The target is a tail fiber assembly protein from Enterobacterales.

Target sequence: MKVIVYIENDNACVMSIAPGIDMSIEDIAARDVPEGCEWVVVDTKSLPSNKLQETWAIVDGTVVVDSAKMNAHLIAQAENKKAELLALFWSSTANWRLDMQLDDISDKDKENLKSWILWRKNVETVDTSSASEKNPAIFPEAPAD

Starting minibinder sequence: DLLEIAEELFEEFKDEIDRKFYFVFFNTSGPVRVYGNFKNEKERKEVEEFFRKEIEKRLAERKQ

This is the structural model for those sequences.
Amino acid sequence: MKVIVYIENDNACVMSIAPGIDMSIEDIAARDVPEGCEWVVVDTKSLPSNKLQETWAIVDGTVVVDSAKMNAHLIAQAENKKAELLALFWSSTANWRLDMQLDDISDKDKENLKSWILWRKNVETVDTSSASEKNPAIFPEAPAD
Amino acid sequence: DLLEIAEELFEEFKDEIDRKFYFVFFNTSGPVRVYGNFKNEKERKEVEEFFRKEIEKRLAERKQ
Repeated sequence: MKVIVYIENDNACVMSIAPGIDMSIEDIAARDVPEGCEWVVVDTKSLPSNKLQETWAIVDGTVVVDSAKMNAHLIAQAENKKAELLALFWSSTANWRLDMQLDDISDKDKENLKSWILWRKNVETVDTSSASEKNPAIFPEAPAD
Repeated sequence: DLLEIAEELFEEFKDEIDRKFYFVFFNTSGPVRVYGNFKNEKERKEVEEFFRKEIEKRLAERKQ
């Protein structure tokens, strides 16, 4: 199957054409791709296998993974993961933190809370801004139950 | 896959789509855009919103 890929505001967009249209795909691209946008017609089999359209660019008439876009994606993914893990700290320790405030926490639960606090501090130190394919962001595993 | 969903939607709604020009754009980082031979902008927006909802529904089903 053939599709049109075009770049609009540095974003790769894919135009999928309904079957039975009485126009060539090139004529559709010339009419409907926004003016000034670079575009190509490609077979879907030639599209990058990573399925991350936001990382795609057009180079020499082909669609490839752009390294800078891929790194930006990995940075955003690392930032989302960091935020998720910090939220997990608060949700997982809520009852222990309340018990501590009420001076009604068992020694075992206090020990668990301390290990989670150490883990949270380690998560906070992860530098997400340097994430790349060759140097991925690595997060510590949450404490075991 | 968005492309697989596009093919499914084109086949399922082929009888409801009686225009010669009907396009569904899939953009993983932005909204779905629809172009075609519509009578007016209101009709285009209604079709676009319908397909946007269908794509979101089918993406959610595939993640389960």

All structures and binding outcomes described here come from computational prediction, and none has been measured.

## Design 1: Tyrosine at 21

The starting binder is the first baseline, and its loop residue Phe21 only grazes the target's Ile21. What does adding a hydroxyl with F21Y do?

The mutation is predicted to be tolerated, and the baseline stays. Tyr21 brushes target Ala18 and Ile21, while binder Tyr35 settles against target Asp32. The hydroxyl appears to find no partner.

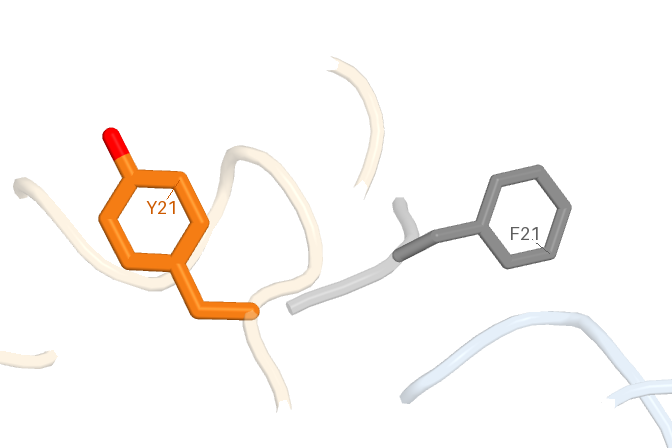
F21Y, with the old binder laid onto the new pose and no target residue near enough to draw; close-ups show old side chains in gray, new ones in orange and target residues in blue. Only one of the repeated predictions is pictured each time, with dashes for its possible hydrogen bonds; some don't hold up in repeat predictions, and the text doesn't count them.

## Design 2: Leucine at 21

F21L replaces the same lightly engaged ring with a smaller hydrophobic group. Does aromaticity matter here?

Computed binding holds level, so the baseline is unchanged. Leu21 skims target Ile21 as before, and binder Ile17 meets target Ala18. The ring itself seems dispensable.

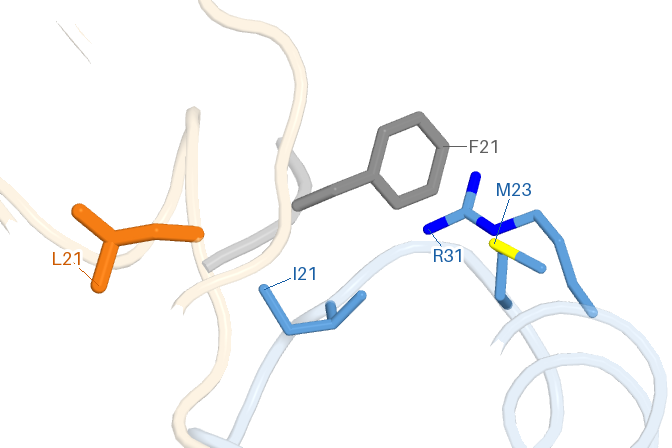
F21L beside target Ile21, Met23 and Arg31.

## Design 3: Aspartate at 10

Phe10, on the binder's first helix, lies across target Ser16, Ile17, Ala18 and Pro19. How does F10D fare?

It scores below the baseline and is dropped. The binder can no longer be placed reliably. A short, charged side chain probably cannot cover this largely nonpolar stretch.

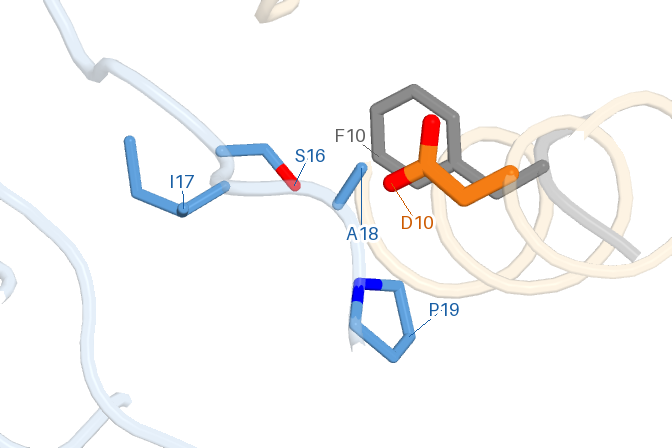
F10D with target Ser16, Ile17, Ala18 and Pro19.

## Design 4: Glutamates at 3 and 33

The binder's helical Leu3 rests on target Thr44. Arg33, on its second strand, hydrogen bonds to target Tyr6 and forms a salt bridge with Glu8. What follows from L3E and R33E?

Computed binding goes down, the pose becomes uncertain, and neither is kept. Glu33 could repel target Glu8, and Glu3 gives up a hydrophobic contact, but their effects cannot be separated.

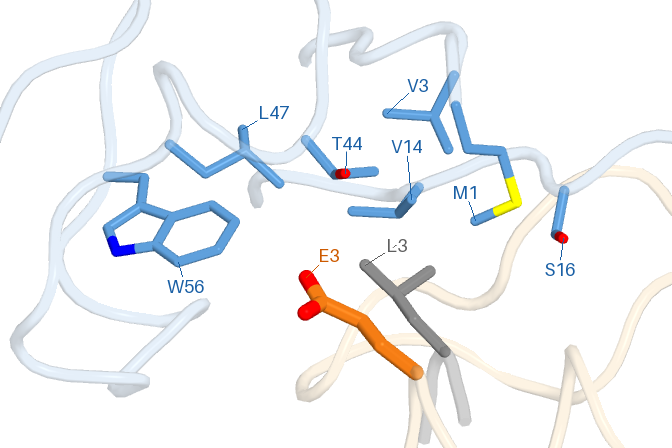
L3E, laid onto the earlier pose, with target Met1, Val3, Val14, Ser16, Thr44, Leu47 and Trp56.

## Design 5: Tyrosine at 6

Ala6, in the binder's first helix, just reaches target Ser16. What happens when A6Y enlarges it?

The mutation is predicted to be damaging and is discarded. No dependable pose emerges. A long, rigid ring may be too much for the space between helix and target.

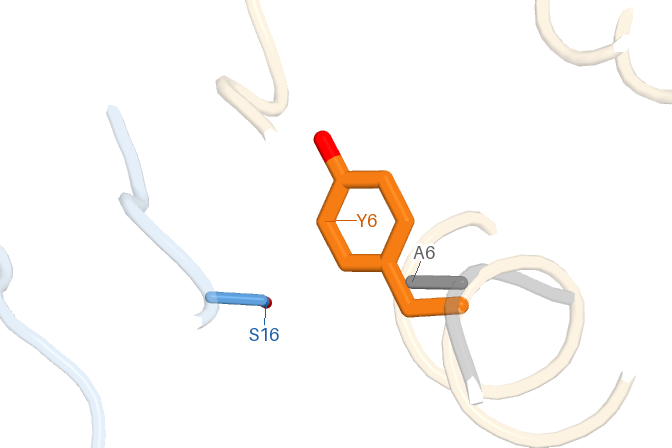
A6Y next to target Ser16.

## Design 6: Positions 10 and 25

Binder Phe10 covers target Ser16 through Pro19, while Phe25, on the first strand, lightly contacts target Val14 and Met15. What do F10Q and F25I do together?

The pair scores below the baseline and is set aside, with the binding mode unresolved. Losing the broad face of Phe10 is a plausible cause, though Ile25 may share the blame.

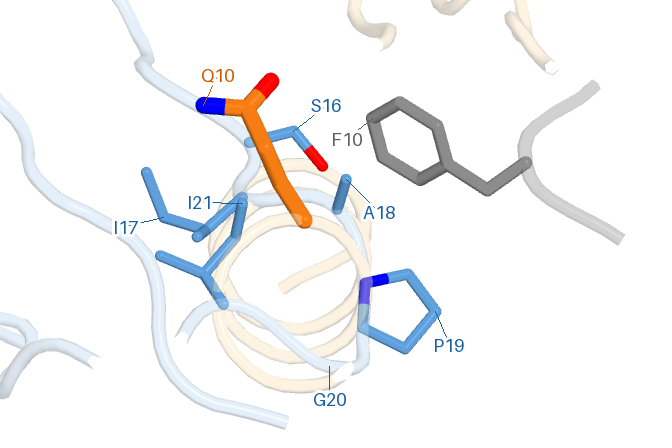
F10Q, laid onto the earlier pose, with target Ser16 through Ile21.

## Design 7: Positions 35 and 37

Tyr35, on the binder's second strand, grazes target Asp32, and loop residue Asn37 has no lasting contact. How does the target respond to the charges of Y35K and N37D?

Computed binding goes up, and this design becomes the baseline. Lys35 hydrogen bonds to the backbone of target Asp32, Asp37 forms a salt bridge with target Arg31, and binder Lys20 now leans on target Ile21. The new charges likely complement this part of the target's helix, although neither is tested alone.

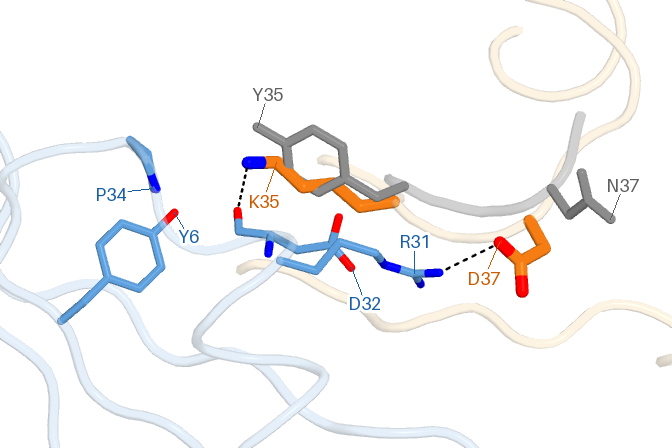
Y35K and N37D with target Tyr6, Arg31, Asp32 and Pro34.

## Design 8: Positions 21 and 25

In the new baseline, binder Phe21 makes a backbone hydrogen bond with target Ala18. The backbone of Phe25 bonds to target Val14 and Gln53. What comes of F21K with F25H?

The combination is predicted to be damaging and is not retained. The binder shifts, Lys21 only brushes target Ile21, and His25 lies against target Met15. Binder Lys20 and Tyr22 lose contacts too, suggesting that the strand sits less well.

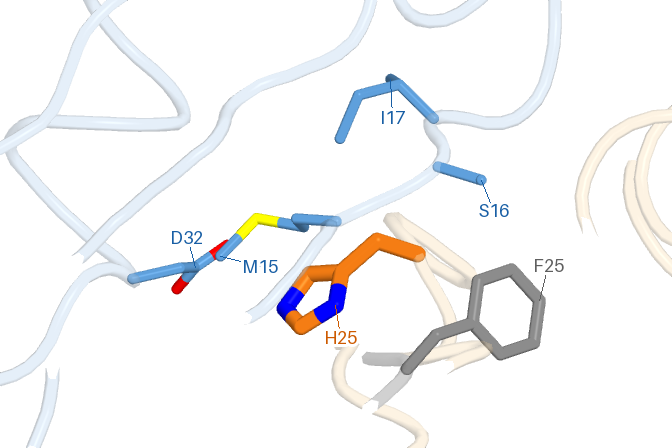
F25H, with the old binder laid onto the new pose, near target Met15, Ser16, Ile17 and Asp32.

## Design 9: Lysine at 21

F21K now comes alone, at the position whose backbone bonds to target Ala18. How does it do with binder Phe25 intact?

It also scores below the baseline and is dropped. The pose again moves, the Ala18 bond disappears, and binder Lys20 and Tyr22 lose the same contacts. Lysine is thus enough to lower predicted binding in this background, perhaps by unsettling the loop that leads into the strand.

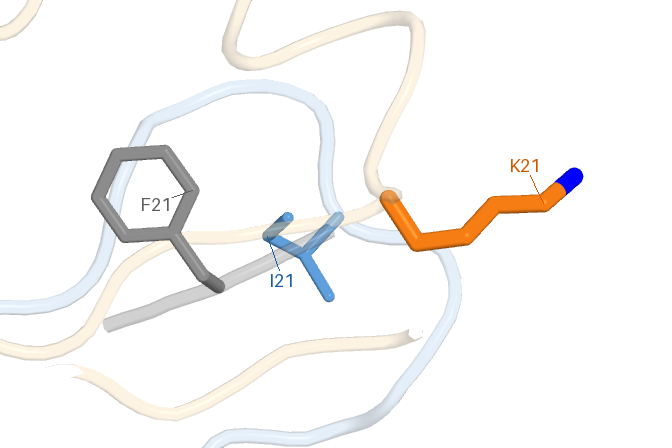
F21K, with the old binder laid onto the new pose, beside target Ile21.

## Design 10: Positions 2, 10 and 20

In the binder's first helix, Leu2 has no steady partner, Phe10 covers target Ser16 through Pro19, and Lys20 meets target Ile21. Where do L2Y, F10R and K20Y lead?

Computed binding is essentially unchanged, and the baseline stands. Tyr2 contacts target Asn50 and hydrogen bonds to Gln53, while Tyr20 keeps target Ile21 and bonds to Asp22. Arg10 stretches along target Ser16 to Ala18 and hydrogen bonds to Ser16, so its long chain may partly replace the ring. Binder Lys35 loses its hydrogen bond, and gains and losses may cancel.

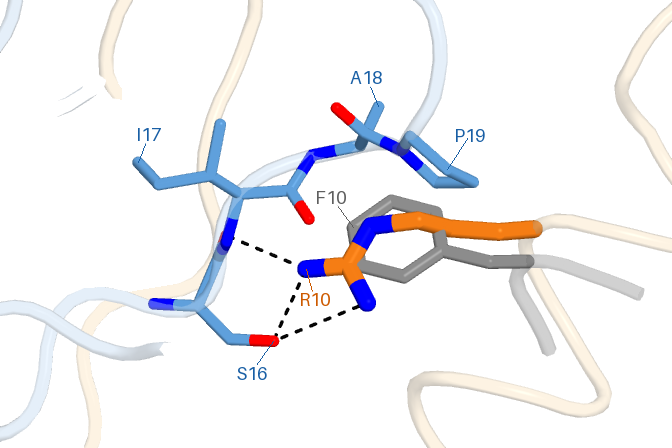
F10R with target Ser16, Ile17, Ala18 and Pro19.

## Design 11: Positions 21, 23 and 26

Binder Phe21 and Phe23 pair through their backbones with target Ala18 and Ser16. Phe26 rests on target Cys13, and its backbone bonds to Gln53. What is the effect of F21Q, F23Q and F26L?

Computed binding goes down sharply, and the design is abandoned. With no trustworthy pose, the cause is unclear. Removing these rings together may disturb the strand that pairs with the target.

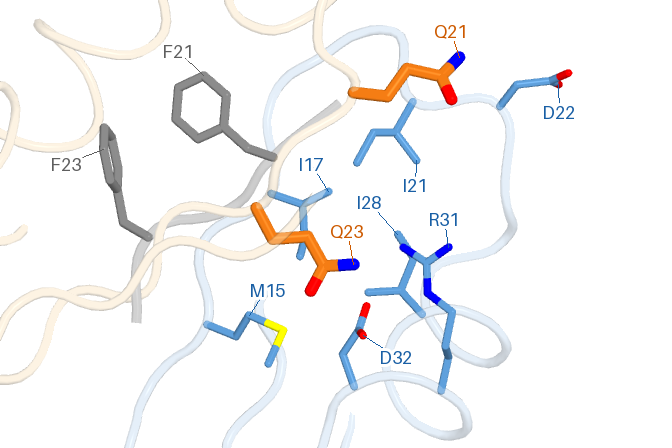
F23Q and F21Q, laid onto the earlier pose, with target Met15, Ile17, Ile21, Asp22, Ile28, Arg31 and Asp32.

## Design 12: Positions 23, 25 and 27

The backbones of binder Phe23 and Phe25 pair with target Ser16 and Val14, and loop residue Asn27 skims target Ala12, Gln53 and Glu54. How do F23M, F25L and N27Q compare?

They are predicted to be tolerated, leaving the baseline in place. Met23 contacts target Met15, Ile17, Ile28 and Asp32, Leu25 meets target Tyr6 and Met15, and Gln27 meets target Cys13. Binder Val24 and Phe26 take over the backbone bonds, so the strand pairing has slid by one residue. Lost contacts at binder Lys20 and Tyr22 may offset the new ones.

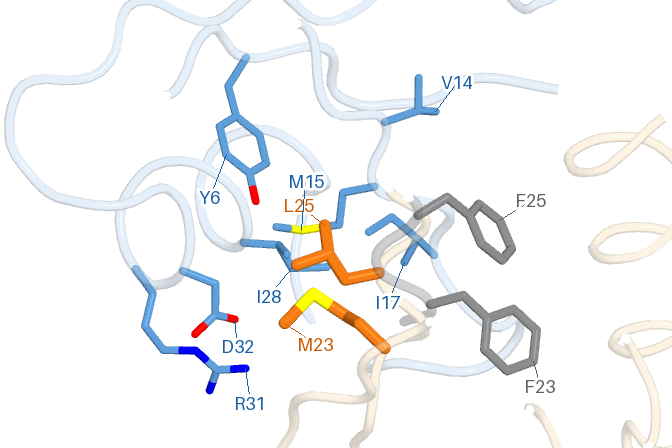
F23M and F25L, with the old binder laid onto the new pose, among target Tyr6, Val14, Met15, Ile17, Ile28, Arg31 and Asp32.

## Design 13: Positions 6, 21 and 25

Binder Ala6 grazes target Ser16, while Phe21 and Phe25 pair with target Ala18 and Val14. What happens when A6I joins F21K and F25H?

The design scores level with the baseline and does not replace it. In a shifted pose, binder Tyr22 takes the backbone bond to target Ala18, Phe23 and His25 contact target Met15, and Leu3 leaves target Thr44. Only A6I distinguishes this from design 8, so it appears to compensate. Ile6 still only grazes target Ser16, which does not explain why.

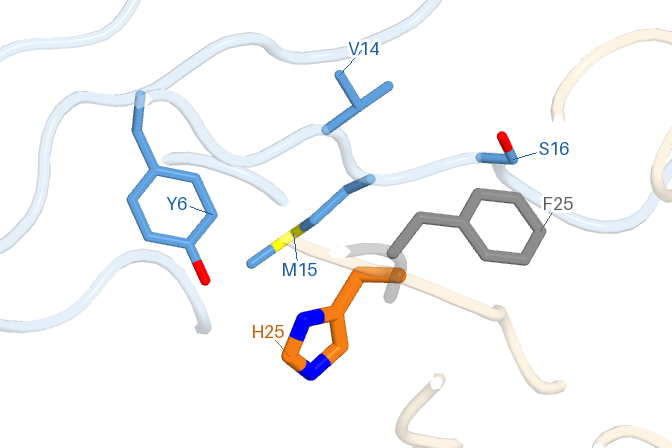
F25H, with the old binder laid onto the new pose, near target Tyr6, Val14, Met15 and Ser16.

## Design 14: Positions 10 and 26

Binder Phe10 spans target Ser16 through Pro19, and Phe26 sits against target Cys13. What do F10V and F26K bring?

Predicted to be damaging, they yield no settled pose and are dropped. Valine may be too short to cover the patch, and lysine may suit the Cys13 surface poorly. Either could be responsible.

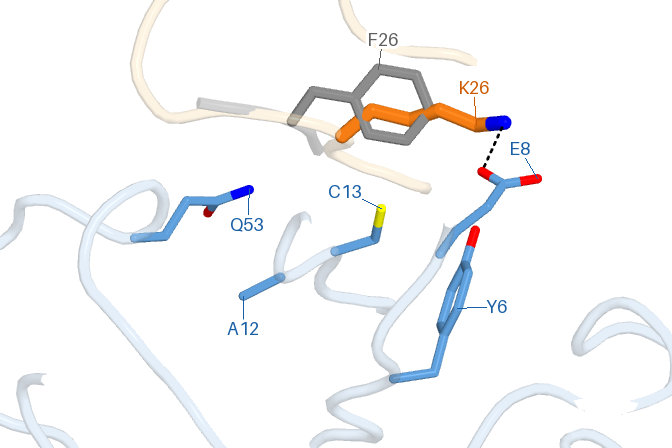
F26K with target Tyr6, Glu8, Ala12, Cys13 and Gln53.

## Design 15: Positions 21, 23 and 37

Binder Phe21 and Phe23 make backbone bonds with target Ala18 and Ser16, and Asp37 pairs with target Arg31. How do F21R, F23I and D37E fare?

Computed binding goes down, so the baseline remains. The binder moves, Arg21 and Glu37 find no stable partners, and Ile23 only skims target Ser16 and Ile17. Losing both the backbone bonds and the salt bridge probably contributes.

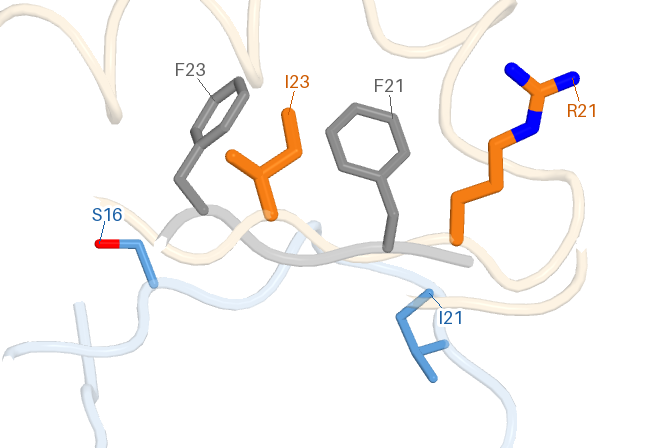
F23I and F21R with target Ser16 and Ile21.

## Design 16: Positions 21, 23 and 25

Binder Phe21, Phe23 and Phe25 pair through their backbones with target Ala18, Ser16 and Val14. What results from F21G, F23T and F25H?

The design scores far above the baseline and takes its place. The pose shifts, and binder Val24 and Phe26 now pair with target Ser16 and Val14. The backbone of Gly21 bonds to target Arg31. Thr23 and His25 both lie against target Met15 and Asp32, with Thr23 hydrogen bonding to Asp32 and His25 to target Tyr6.

Design 12 has the same strand pairing without a predicted gain, so these polar bonds may make the difference, outweighing lost contacts at binder Leu3, Lys20 and Tyr22. No single mutation can take the credit.

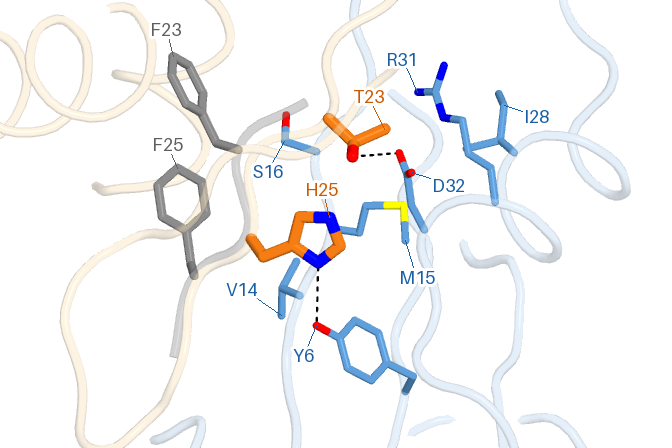
F25H and F23T with target Tyr6, Val14, Met15, Ser16, Ile28, Arg31 and Asp32.

## Design 17: Valine at 21

Binder Gly21 now bonds through its backbone to target Arg31. What does G21V change?

The mutation is predicted to be tolerated but is not adopted. Val21 keeps that bond and adds contacts with target Gly20, Met23 and Ile28, while binder Arg33 loses its bond to target Tyr6. Glycine's special flexibility seems unnecessary.

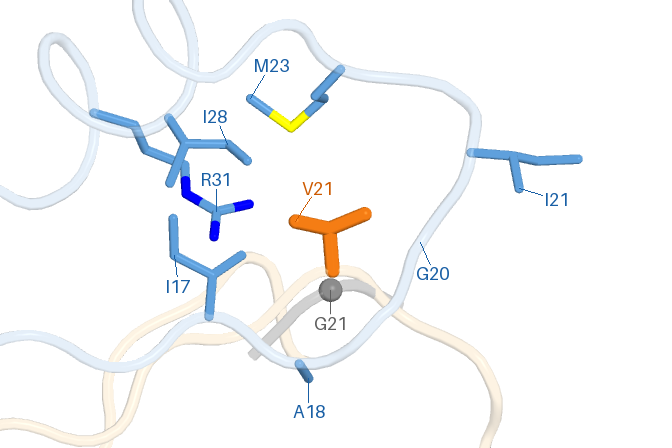
G21V with target Ile17, Ala18, Gly20, Ile21, Met23, Ile28 and Arg31.

## Design 18: Glutamine at 24

Val24, in the binder's first strand, pairs with the backbone of target Ser16. How does V24Q perform?

Computed binding goes down, and valine stays. Gln24 keeps the pairing, and binder Asp1 and Asp18 gain hydrogen bonds, but the salt bridge from Asp37 to target Arg31 is lost. Valine's preference for strands may matter, though the local contacts do not explain the decline.

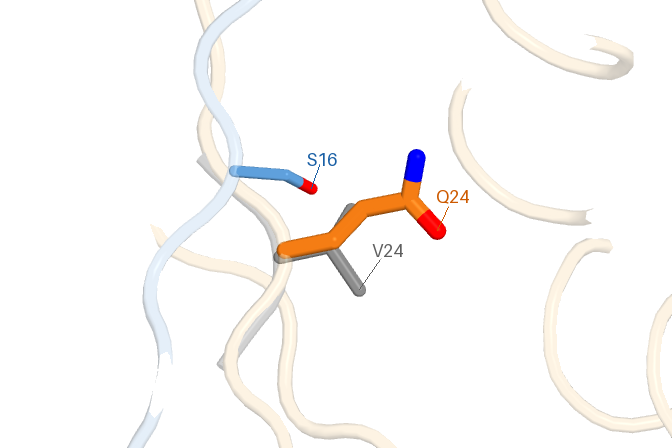
V24Q next to target Ser16.

## Design 19: Valine at 22

The binder's loop residue Tyr22 lightly contacts target Ser16, Ile17 and Ala18. What does Y22V do?

It is predicted to be advantageous and becomes the baseline. Val22 forms a backbone hydrogen bond with target Ala18, and binder Asp18 bonds to the backbone of target Gly20. A compact, branched residue probably helps extend the strand pairing.

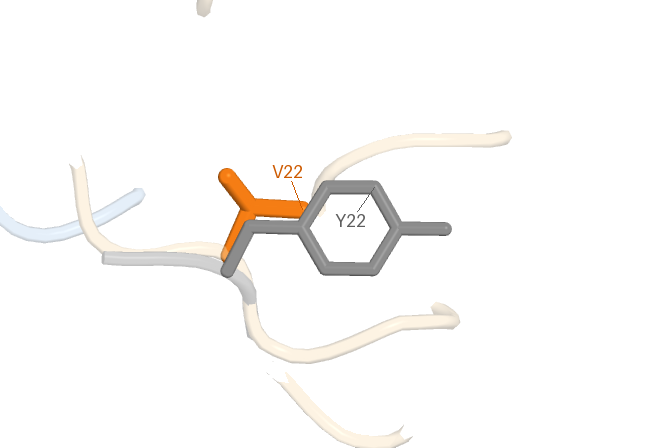
Y22V, with no target residue close enough to be drawn.

## What the target favors

Design 19 is the best overall, carrying F21G, Y22V, F23T, F25H, Y35K and N37D. It scores far above the starting binder, and its interface is predicted with confidence.

Final sequence: DLLEIAEELFEEFKDEIDRKGVTVHFNTSGPVRVKGDFKNEKERKEVEEFFRKEIEKRLAERKQ

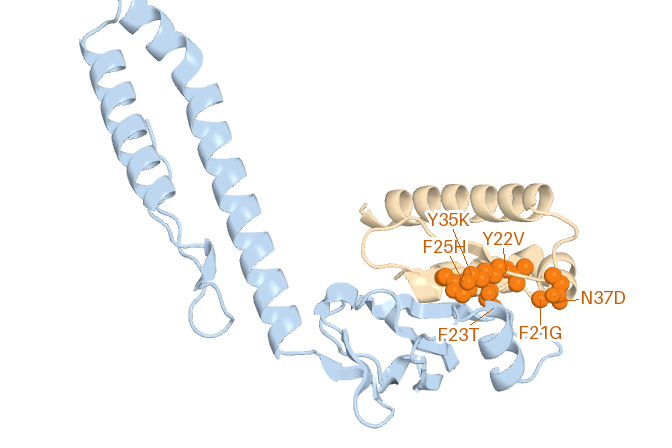
The final complex, with the target in pale blue, the binder in pale orange and the side chains that differ from the start as orange spheres.

The predictions favor a binder strand running alongside the target's, with the backbones of Val22, Val24 and Phe26 bonded to target Ala18, Ser16 and Val14. Valine suits binder positions 22 and 24, while glycine or valine serves at 21. Between these anchors, the favored combination is Thr23 and His25, which cover target Met15 while hydrogen bonding to target Asp32 and Tyr6.

Around that strand, the predictions favor a broad side chain such as Phe10 over target Ser16 through Pro19, with nonpolar Leu3 near target Val14 and Thr44. They also favor complementary charges: binder Arg33 by target Glu8, Lys35 by target Asp32, and Asp37 by target Arg31.

They argue against aspartate at binder position 10, tyrosine at 6, glutamine at 24 and, in the earlier pose, lysine alone at 21. Glutamine or valine at 10, glutamates at 3 and 33, and replacements for Phe26 also look unfavorable, though these appear only alongside other mutations.